# Reshaping a nanobody against an ABM domain-containing protein

The surface this nanobody covers is mostly helical, with exposed hydrophobic side chains set among polar ones and a loop at one end. It belongs to an ABM domain-containing protein from unclassified Nitrospirota, and the sequence shown may be just one domain.

Target: MFAGFQTFECKQGKKFEMVMLWNSAILPELAKQSGCKGGLLLVDPESNKCMGIELWDDDVAASSFDTNGSFQKLAAKLTPVVTAPPERRQLQVMAQNVTQGT

Starting nanobody: EVQLVESGGGVVQPGGSLRLSCAASGSISSSNLLAWYRQAPGKQRELVALIVLLNGPASADSVKGRFTISRVNAKDTVYLQMNSLRPEDTALYYCYMLERRGRIYSKYWGQGTLVTVSS

Modelled complex:
Amino acid sequence: MFAGFQTFECKQGKKFEMVMLWNSAILPELAKQSGCKGGLLLVDPESNKCMGIELWDDDVAASSFDTNGSFQKLAAKLTPVVTAPPERRQLQVMAQNVTQGT
Amino acid sequence: EVQLVESGGGVVQPGGSLRLSCAASGSISSSNLLAWYRQAPGKQRELVALIVLLNGPASADSVKGRFTISRVNAKDTVYLQMNSLRPEDTALYYCYMLERRGRIYSKYWGQGTLVTVSS
């Protein structure tokens, strides 16, 4: 299992819009991506710092999300609410205990 | 399909309070997101308050400390408690629910309830 790990800062006063965009636009589009296992938005309650996580079956699925332009398309939807484009890194998942719904 | 019906809107003086209700025709306990939006005449729809998953409520800066979203899962109902109302809070208020079933996301909107704040 591989993860895309995104870091970005939310514009002042835009945390609500960030959360709404992730839930209503980003997560539904991630669910359509081949090999996507899920996604998380993490928001620091004490700052404007945010982290996005997308989970993938393998390194090919995780890499294809970037190289096929899908990440850039989704990240562009966040332009009104971020101070700069999200920075994305691909990482290997080496431990987890997240319960998946069926 | 879930239907959302808002109620509790009306006319109130500045400084007053109202509680909006949003009755859902289906379960809200598994919703990914519950929210209230508002739309003032001539303006775009604005997010006011939300609950994500099992998290506590959060409100927009413009209404922070004055408006609080809540949910009662046993009644399949979402509430918006509005205190210290101001003329700029005059708008049509909409309930919103985002539901996830596996990989499918469904978005539900109510028809709205009108709140008028005037002296």

Every structure and binding verdict here comes from computation, not experiment. Numbering runs sequentially along each chain rather than following an antibody scheme.

At the start, binder Y37, L47, L50, A58, A60 and Y96 gather around target F16 and M20. Binder L33 and L98 meet target N23, while the far part of CDR3 reaches from target S24 to C36. Each candidate carries one or more swaps in the nanobody and is compared with the parent, the highest-ranked design up to that point.

## V52Y

V52 in CDR2 only grazes target V19 and N23. What happens with a tyrosine there?

Prediction: The candidate ranks lower. The model cannot place it reliably on the target, perhaps because the ring needs more room than this position offers.

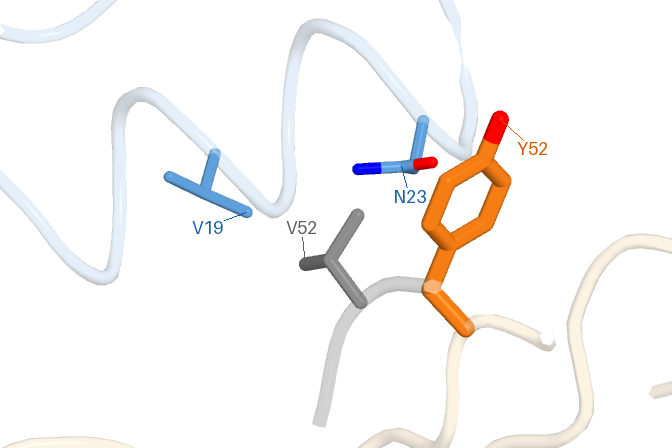
V52Y beside target V19 and N23, with the old side chain gray, the new one orange and target residues blue. Here and below, any dashes link polar atoms that lie close in one sampled model; some don't hold up in repeat predictions, and the text doesn't count them.

## A58M

A58 in CDR2 touches target F16 alone. How does the longer methionine fare?

Prediction: The modelled interface improves greatly, and this candidate becomes the parent. M58 keeps F16 and also reaches target K15 and V19. Its flexible, nonpolar chain probably covers hydrophobic surface that alanine is too short to reach.

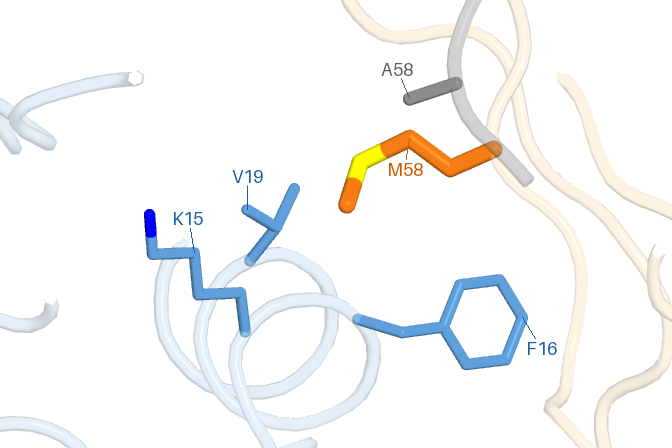
A58M with target K15, F16 and V19.

## S106N

S106 in CDR3 makes no lasting contact with the target. Does asparagine change anything?

Prediction: The swap is predicted to be harmless, and the parent stays. N106 does not engage the target either, which likely explains the tie.

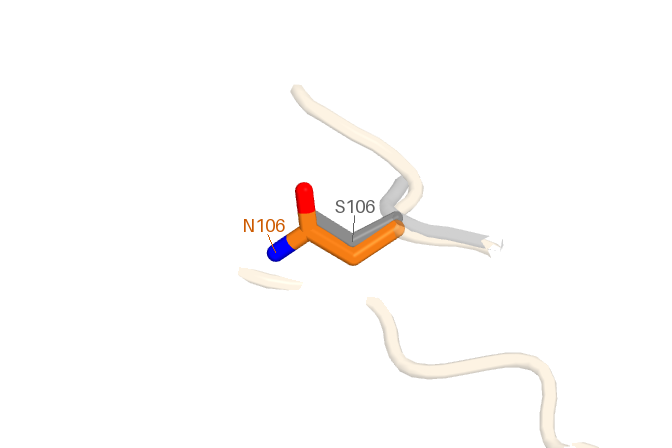
S106N, with no target residue near enough to draw.

## S59A

S59 in CDR2 brushes target F16. What does removing its hydroxyl do?

Prediction: The ranking is essentially unchanged, so the parent is kept. A59 brushes F16 just as lightly, suggesting the hydroxyl adds little. Binder Y96 loses target M20 without evident cost.

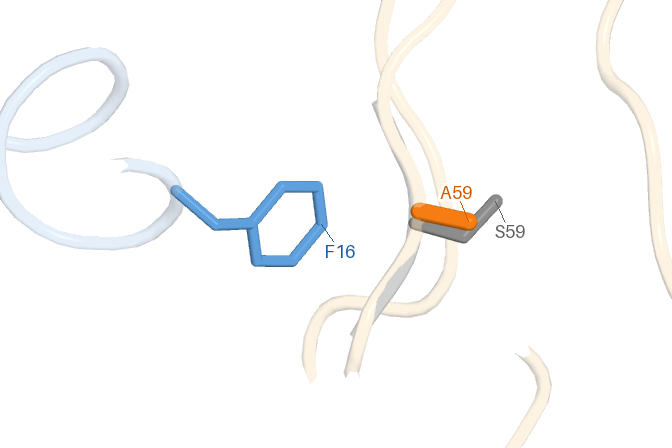
S59A beside target F16.

## Y105I

Y105 in CDR3 lies against target L27, P28 and A31. How does isoleucine compare?

Prediction: The candidate is predicted to bind far more weakly and is dropped. I105 retains only P28, while binder Y96 loses target M20 and binder L98 loses target N23. A broad ring apparently spans this patch as a compact, branched side chain cannot.

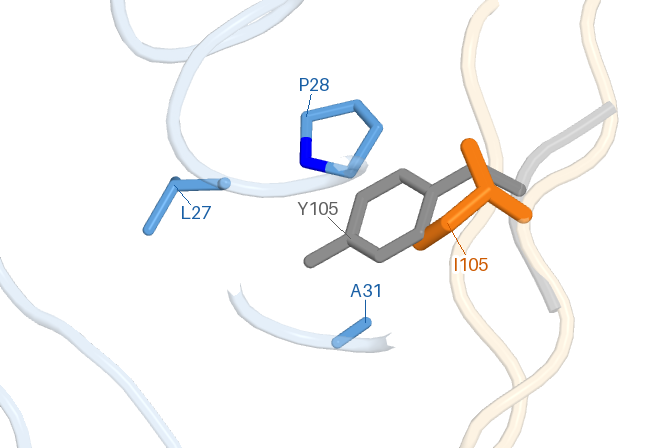
Y105I with target L27, P28 and A31.

## L33Y, L50Y, S59M and Y96V

Binder L33 contacts target M20 and N23, and L50 now covers F16, V19 and M20. S59 skims F16, and Y96 meets M20. What do the four swaps do together?

Prediction: The candidate ranks far lower and has no dependable docked position. Two new tyrosines may crowd the area around target M20, but no single swap can be blamed.

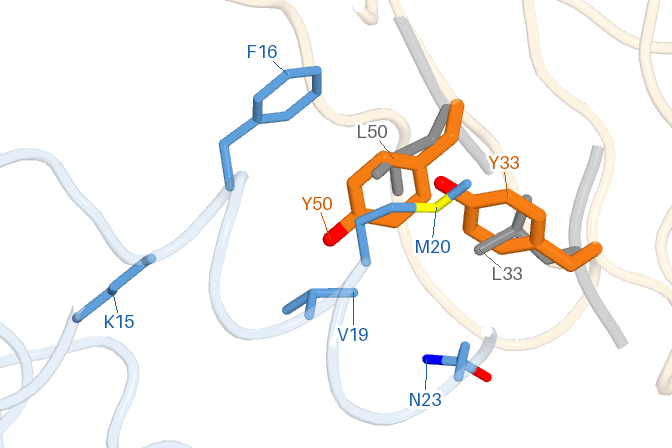
L33Y and L50Y laid onto the parent's pose, with target K15, F16, V19, M20 and N23.

## L50T

L50 in CDR2 rests on target F16, V19 and M20. What follows from making it threonine?

Prediction: The swap is predicted to be harmful and is discarded. T50 keeps F16 and M20 but misses V19, while binder V52 loses target N23 and binder Y96 loses M20. The shorter, more polar side chain probably fills this hydrophobic spot less well.

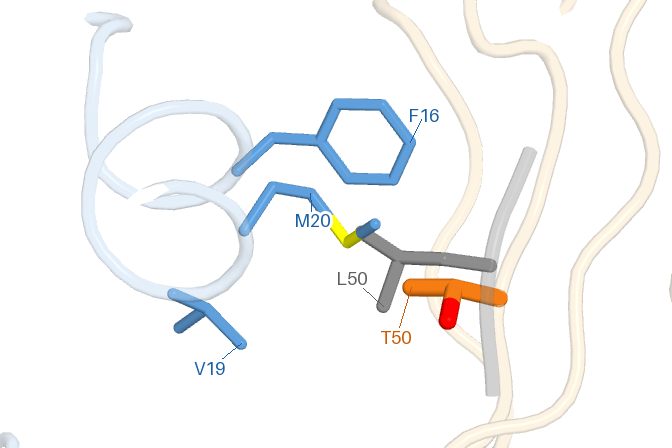
L50T with target F16, V19 and M20.

## L98I

L98 in CDR3 touches target N23. Does its isomer, isoleucine, behave differently?

Prediction: This candidate is predicted to bind more tightly and takes over as parent. I98 contacts target S24 as well as N23. With size and hydrophobicity unchanged, branching nearer the backbone seems to give a better fit.

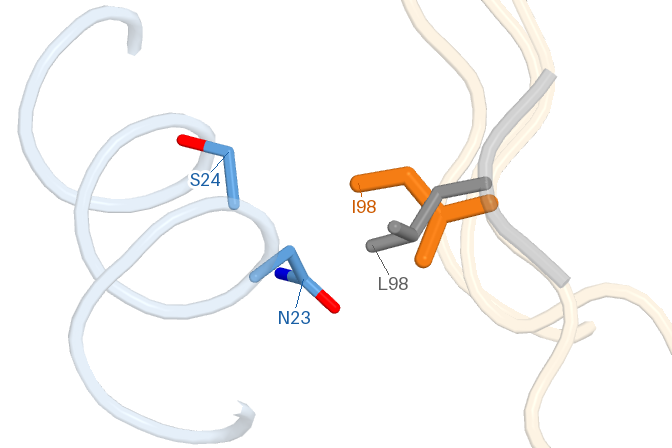
L98I with target N23 and S24.

## I98H and R103L

Binder I98 sits against target N23 and S24, while R103 hydrogen-bonds to the backbone of target A31, Q33 and C36. How do histidine and leucine serve in their places?

Prediction: The modelled interface deteriorates sharply, and the parent stands. H98 forms a hydrogen bond to the backbone of N23, but L103 has no stable hold on the target. Leucine's side chain cannot donate hydrogen bonds, a plausible cause, though neither swap is tested alone.

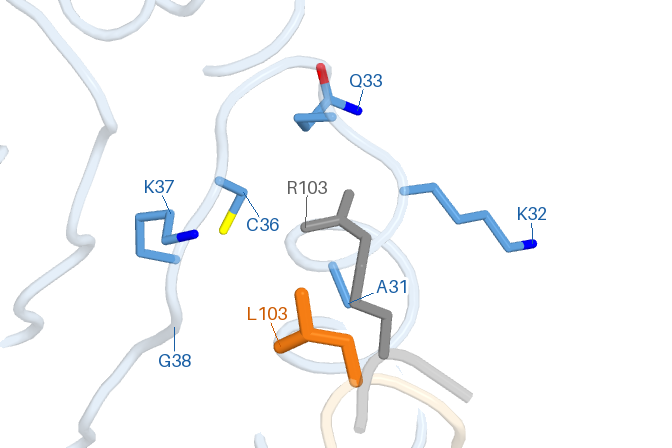
R103L with target A31, K32, Q33, C36, K37 and G38.

## V52T

In the current parent, V52 leans on target V19 and N23. What about threonine, similar in shape but polar?

Prediction: The candidate ranks about level with the parent, which remains. T52 touches both residues only faintly, and binder M58 loses target K15. These contacts seem to matter little here.

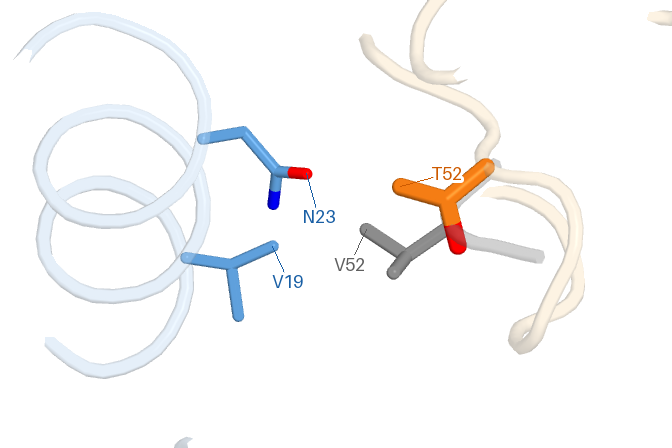
V52T beside target V19 and N23.

## L33W and Y105G

Binder L33 meets target M20 and N23, and Y105 covers L27, P28 and A31. What comes of enlarging the first and removing the second's side chain?

Prediction: By the model, the candidate is much less likely to bind, and no convincing complex emerges. Losing the ring at 105 could be enough, given Y105I, though tryptophan may also crowd position 33.

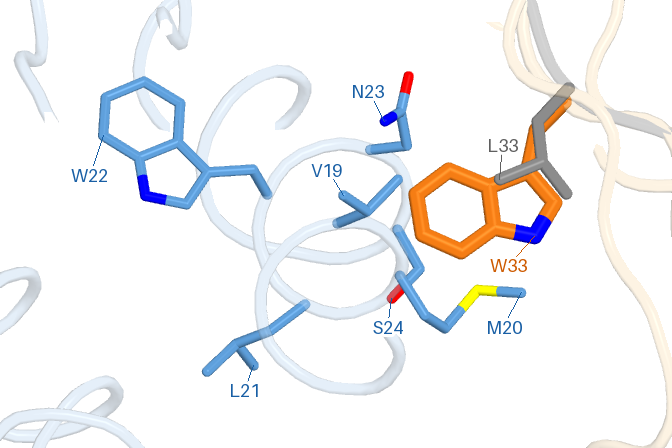
L33W laid onto the parent's pose, with target V19, M20, L21, W22, N23 and S24.

## N32V, L33D, S59N and Y105W

Binder N32 and S59 lightly touch target N23 and F16, respectively. L33 lies on M20 and N23, and Y105 on L27, P28 and A31. Where does this combination rank?

Prediction: It ranks far below the parent, and its placement is uncertain. A charged aspartate beside hydrophobic M20 could be costly, but with four swaps, tryptophan's own effect at 105 remains unknown.

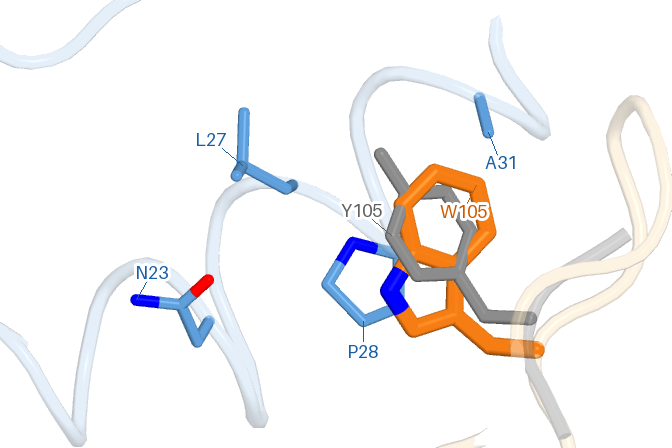
Y105W with target N23, L27, P28 and A31.

## L50F, S59Q, Y96V and R103Q

Binder L50 covers target F16, V19 and M20, S59 grazes F16, and Y96 touches M20. R103 bonds to the backbone of A31, Q33 and C36. How does the interface respond?

Prediction: The set is predicted to be very harmful and is rejected. F50 and Q59 keep the old contacts, but V96 loses M20. Q103 rests against A31 and hydrogen-bonds only to C36. Binder V52, M58 and I98 also lose target V19, K15 and N23, respectively, so the damage may have several sources.

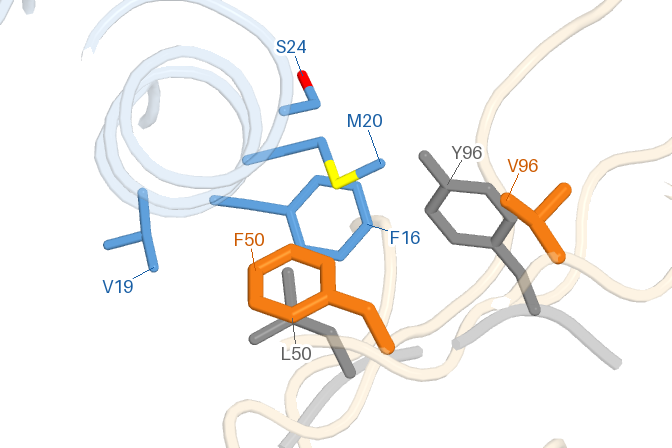
L50F and Y96V with target F16, V19, M20 and S24.

## V52T, L53N, G56I and S106N

Binder V52 touches target V19 and N23, whereas L53, G56 and S106 make no consistent contact. What is their joint effect?

Prediction: The candidate ranks higher, and all four swaps pass into the new parent. T52 only skims its neighbours and the other three stay off the target, but binder N32 gains a hydrogen bond to target N23. V52T and S106N were each neutral alone. A subtle loop adjustment may be responsible, but the swaps' own contacts do not explain the gain.

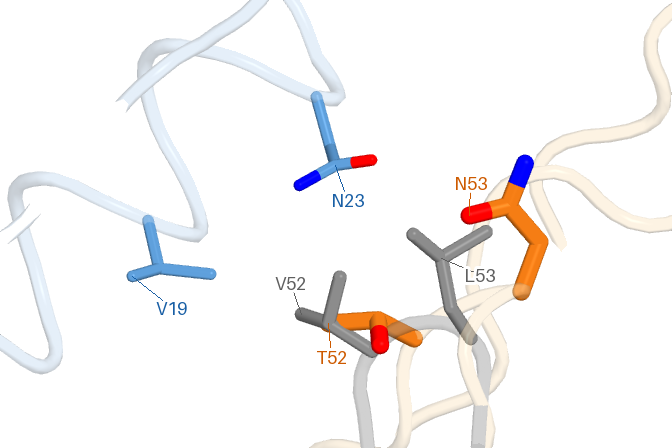
V52T and L53N with target V19 and N23.

## N32E and L33M

In CDR1, N32 now hydrogen-bonds to target N23, and L33 contacts M20 and N23. How do glutamate and methionine compare?

Prediction: Much weaker binding is predicted, so the parent is retained. M33 preserves both contacts, but E32 loses the hydrogen bond and merely brushes target N23 and L27. A charge without a partner may be the problem, although methionine is not cleared.

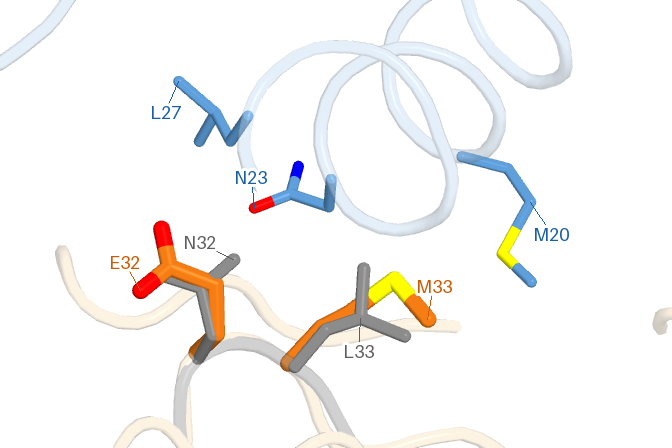
L33M and N32E with target M20, N23 and L27.

## N32Q and P57A

Binder N32 holds its hydrogen bond to target N23, while P57 in CDR2 has no regular target contact. What do glutamine and alanine bring?

Prediction: The pair is predicted to be helpful and is carried forward. Q32 keeps the hydrogen bond and also nestles against N23, though binder I98 loses that residue. A57 stays off the target. A longer neutral amide may suit N23, but removing the proline could also contribute.

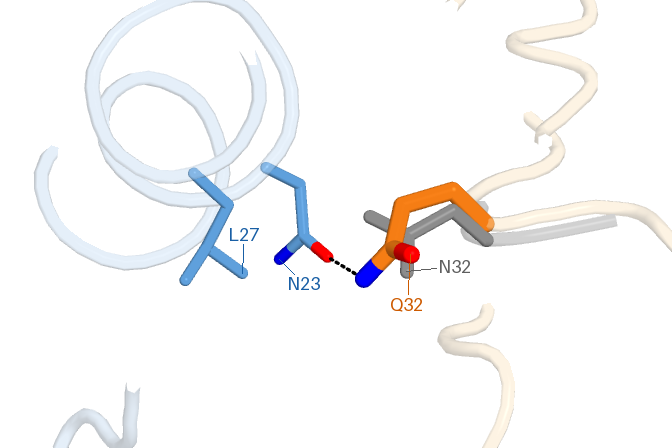
N32Q with target N23 and L27.

## L33N and S59V

Binder L33 lies against target M20 and N23, and S59 just reaches F16. What happens with asparagine and valine?

Prediction: The candidate ranks much lower, leaving the parent in place. N33 touches and hydrogen-bonds to N23 but gives up M20, while V59 still only grazes F16. Binder I98 regains N23, but Q32 loses its hold there and M58 loses target K15. The new bond probably fails to repay these losses, though the two swaps cannot be separated.

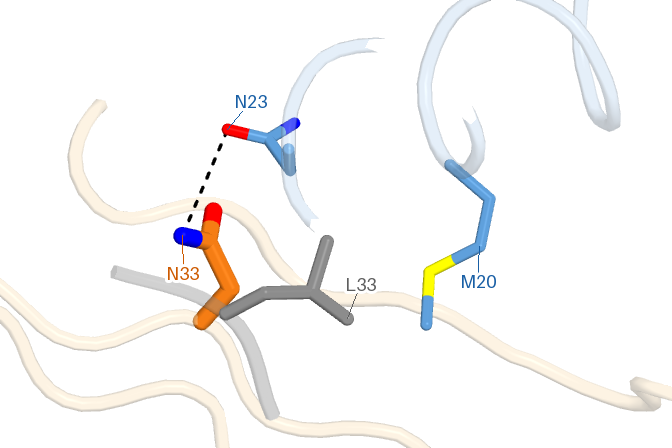
L33N with target M20 and N23.

## The resulting design

The best design overall is the N32Q and P57A candidate, which also inherits V52T, L53N, G56I, A58M, L98I and S106N. It ranks far above the start, and its interface is modelled with confidence.

Final nanobody: EVQLVESGGGVVQPGGSLRLSCAASGSISSSQLLAWYRQAPGKQRELVALITNLNIAMSADSVKGRFTISRVNAKDTVYLQMNSLRPEDTALYYCYMIERRGRIYNKYWGQGTLVTVSS

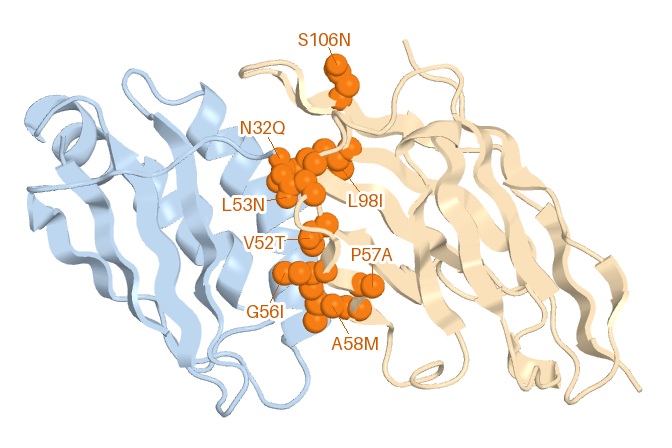
The final complex, with the target pale blue, the binder pale orange and side chains that differ from the start as orange spheres.

## What this target wants

The predictions favor hydrophobic cover over target F16, V19 and M20. Binder L33, Y37, L47, L50 and A60 supply it, and a long, flexible methionine at 58 extends it to K15. Around target N23 and S24, they favor a neutral amide at binder 32 and isoleucine at 98.

Further along, the favored design lays the ring of Y105 across target L27, P28 and A31. Two long hydrogen-bond donors grip the target's backbone: R103 at A31, Q33 and C36, and K107 at S24, although K107 is never varied.

Single swaps argue against tyrosine at binder 52, threonine at 50 and isoleucine at 105. Replacing L33 or R103, or putting glutamate at 32, also accompanies large predicted losses, but only alongside other swaps. Alanine at 59, threonine at 52 and asparagine at 106 appear tolerated. Above all, the predictions favor preserving hydrophobic cover, since a new hydrogen bond does not by itself ensure a better design.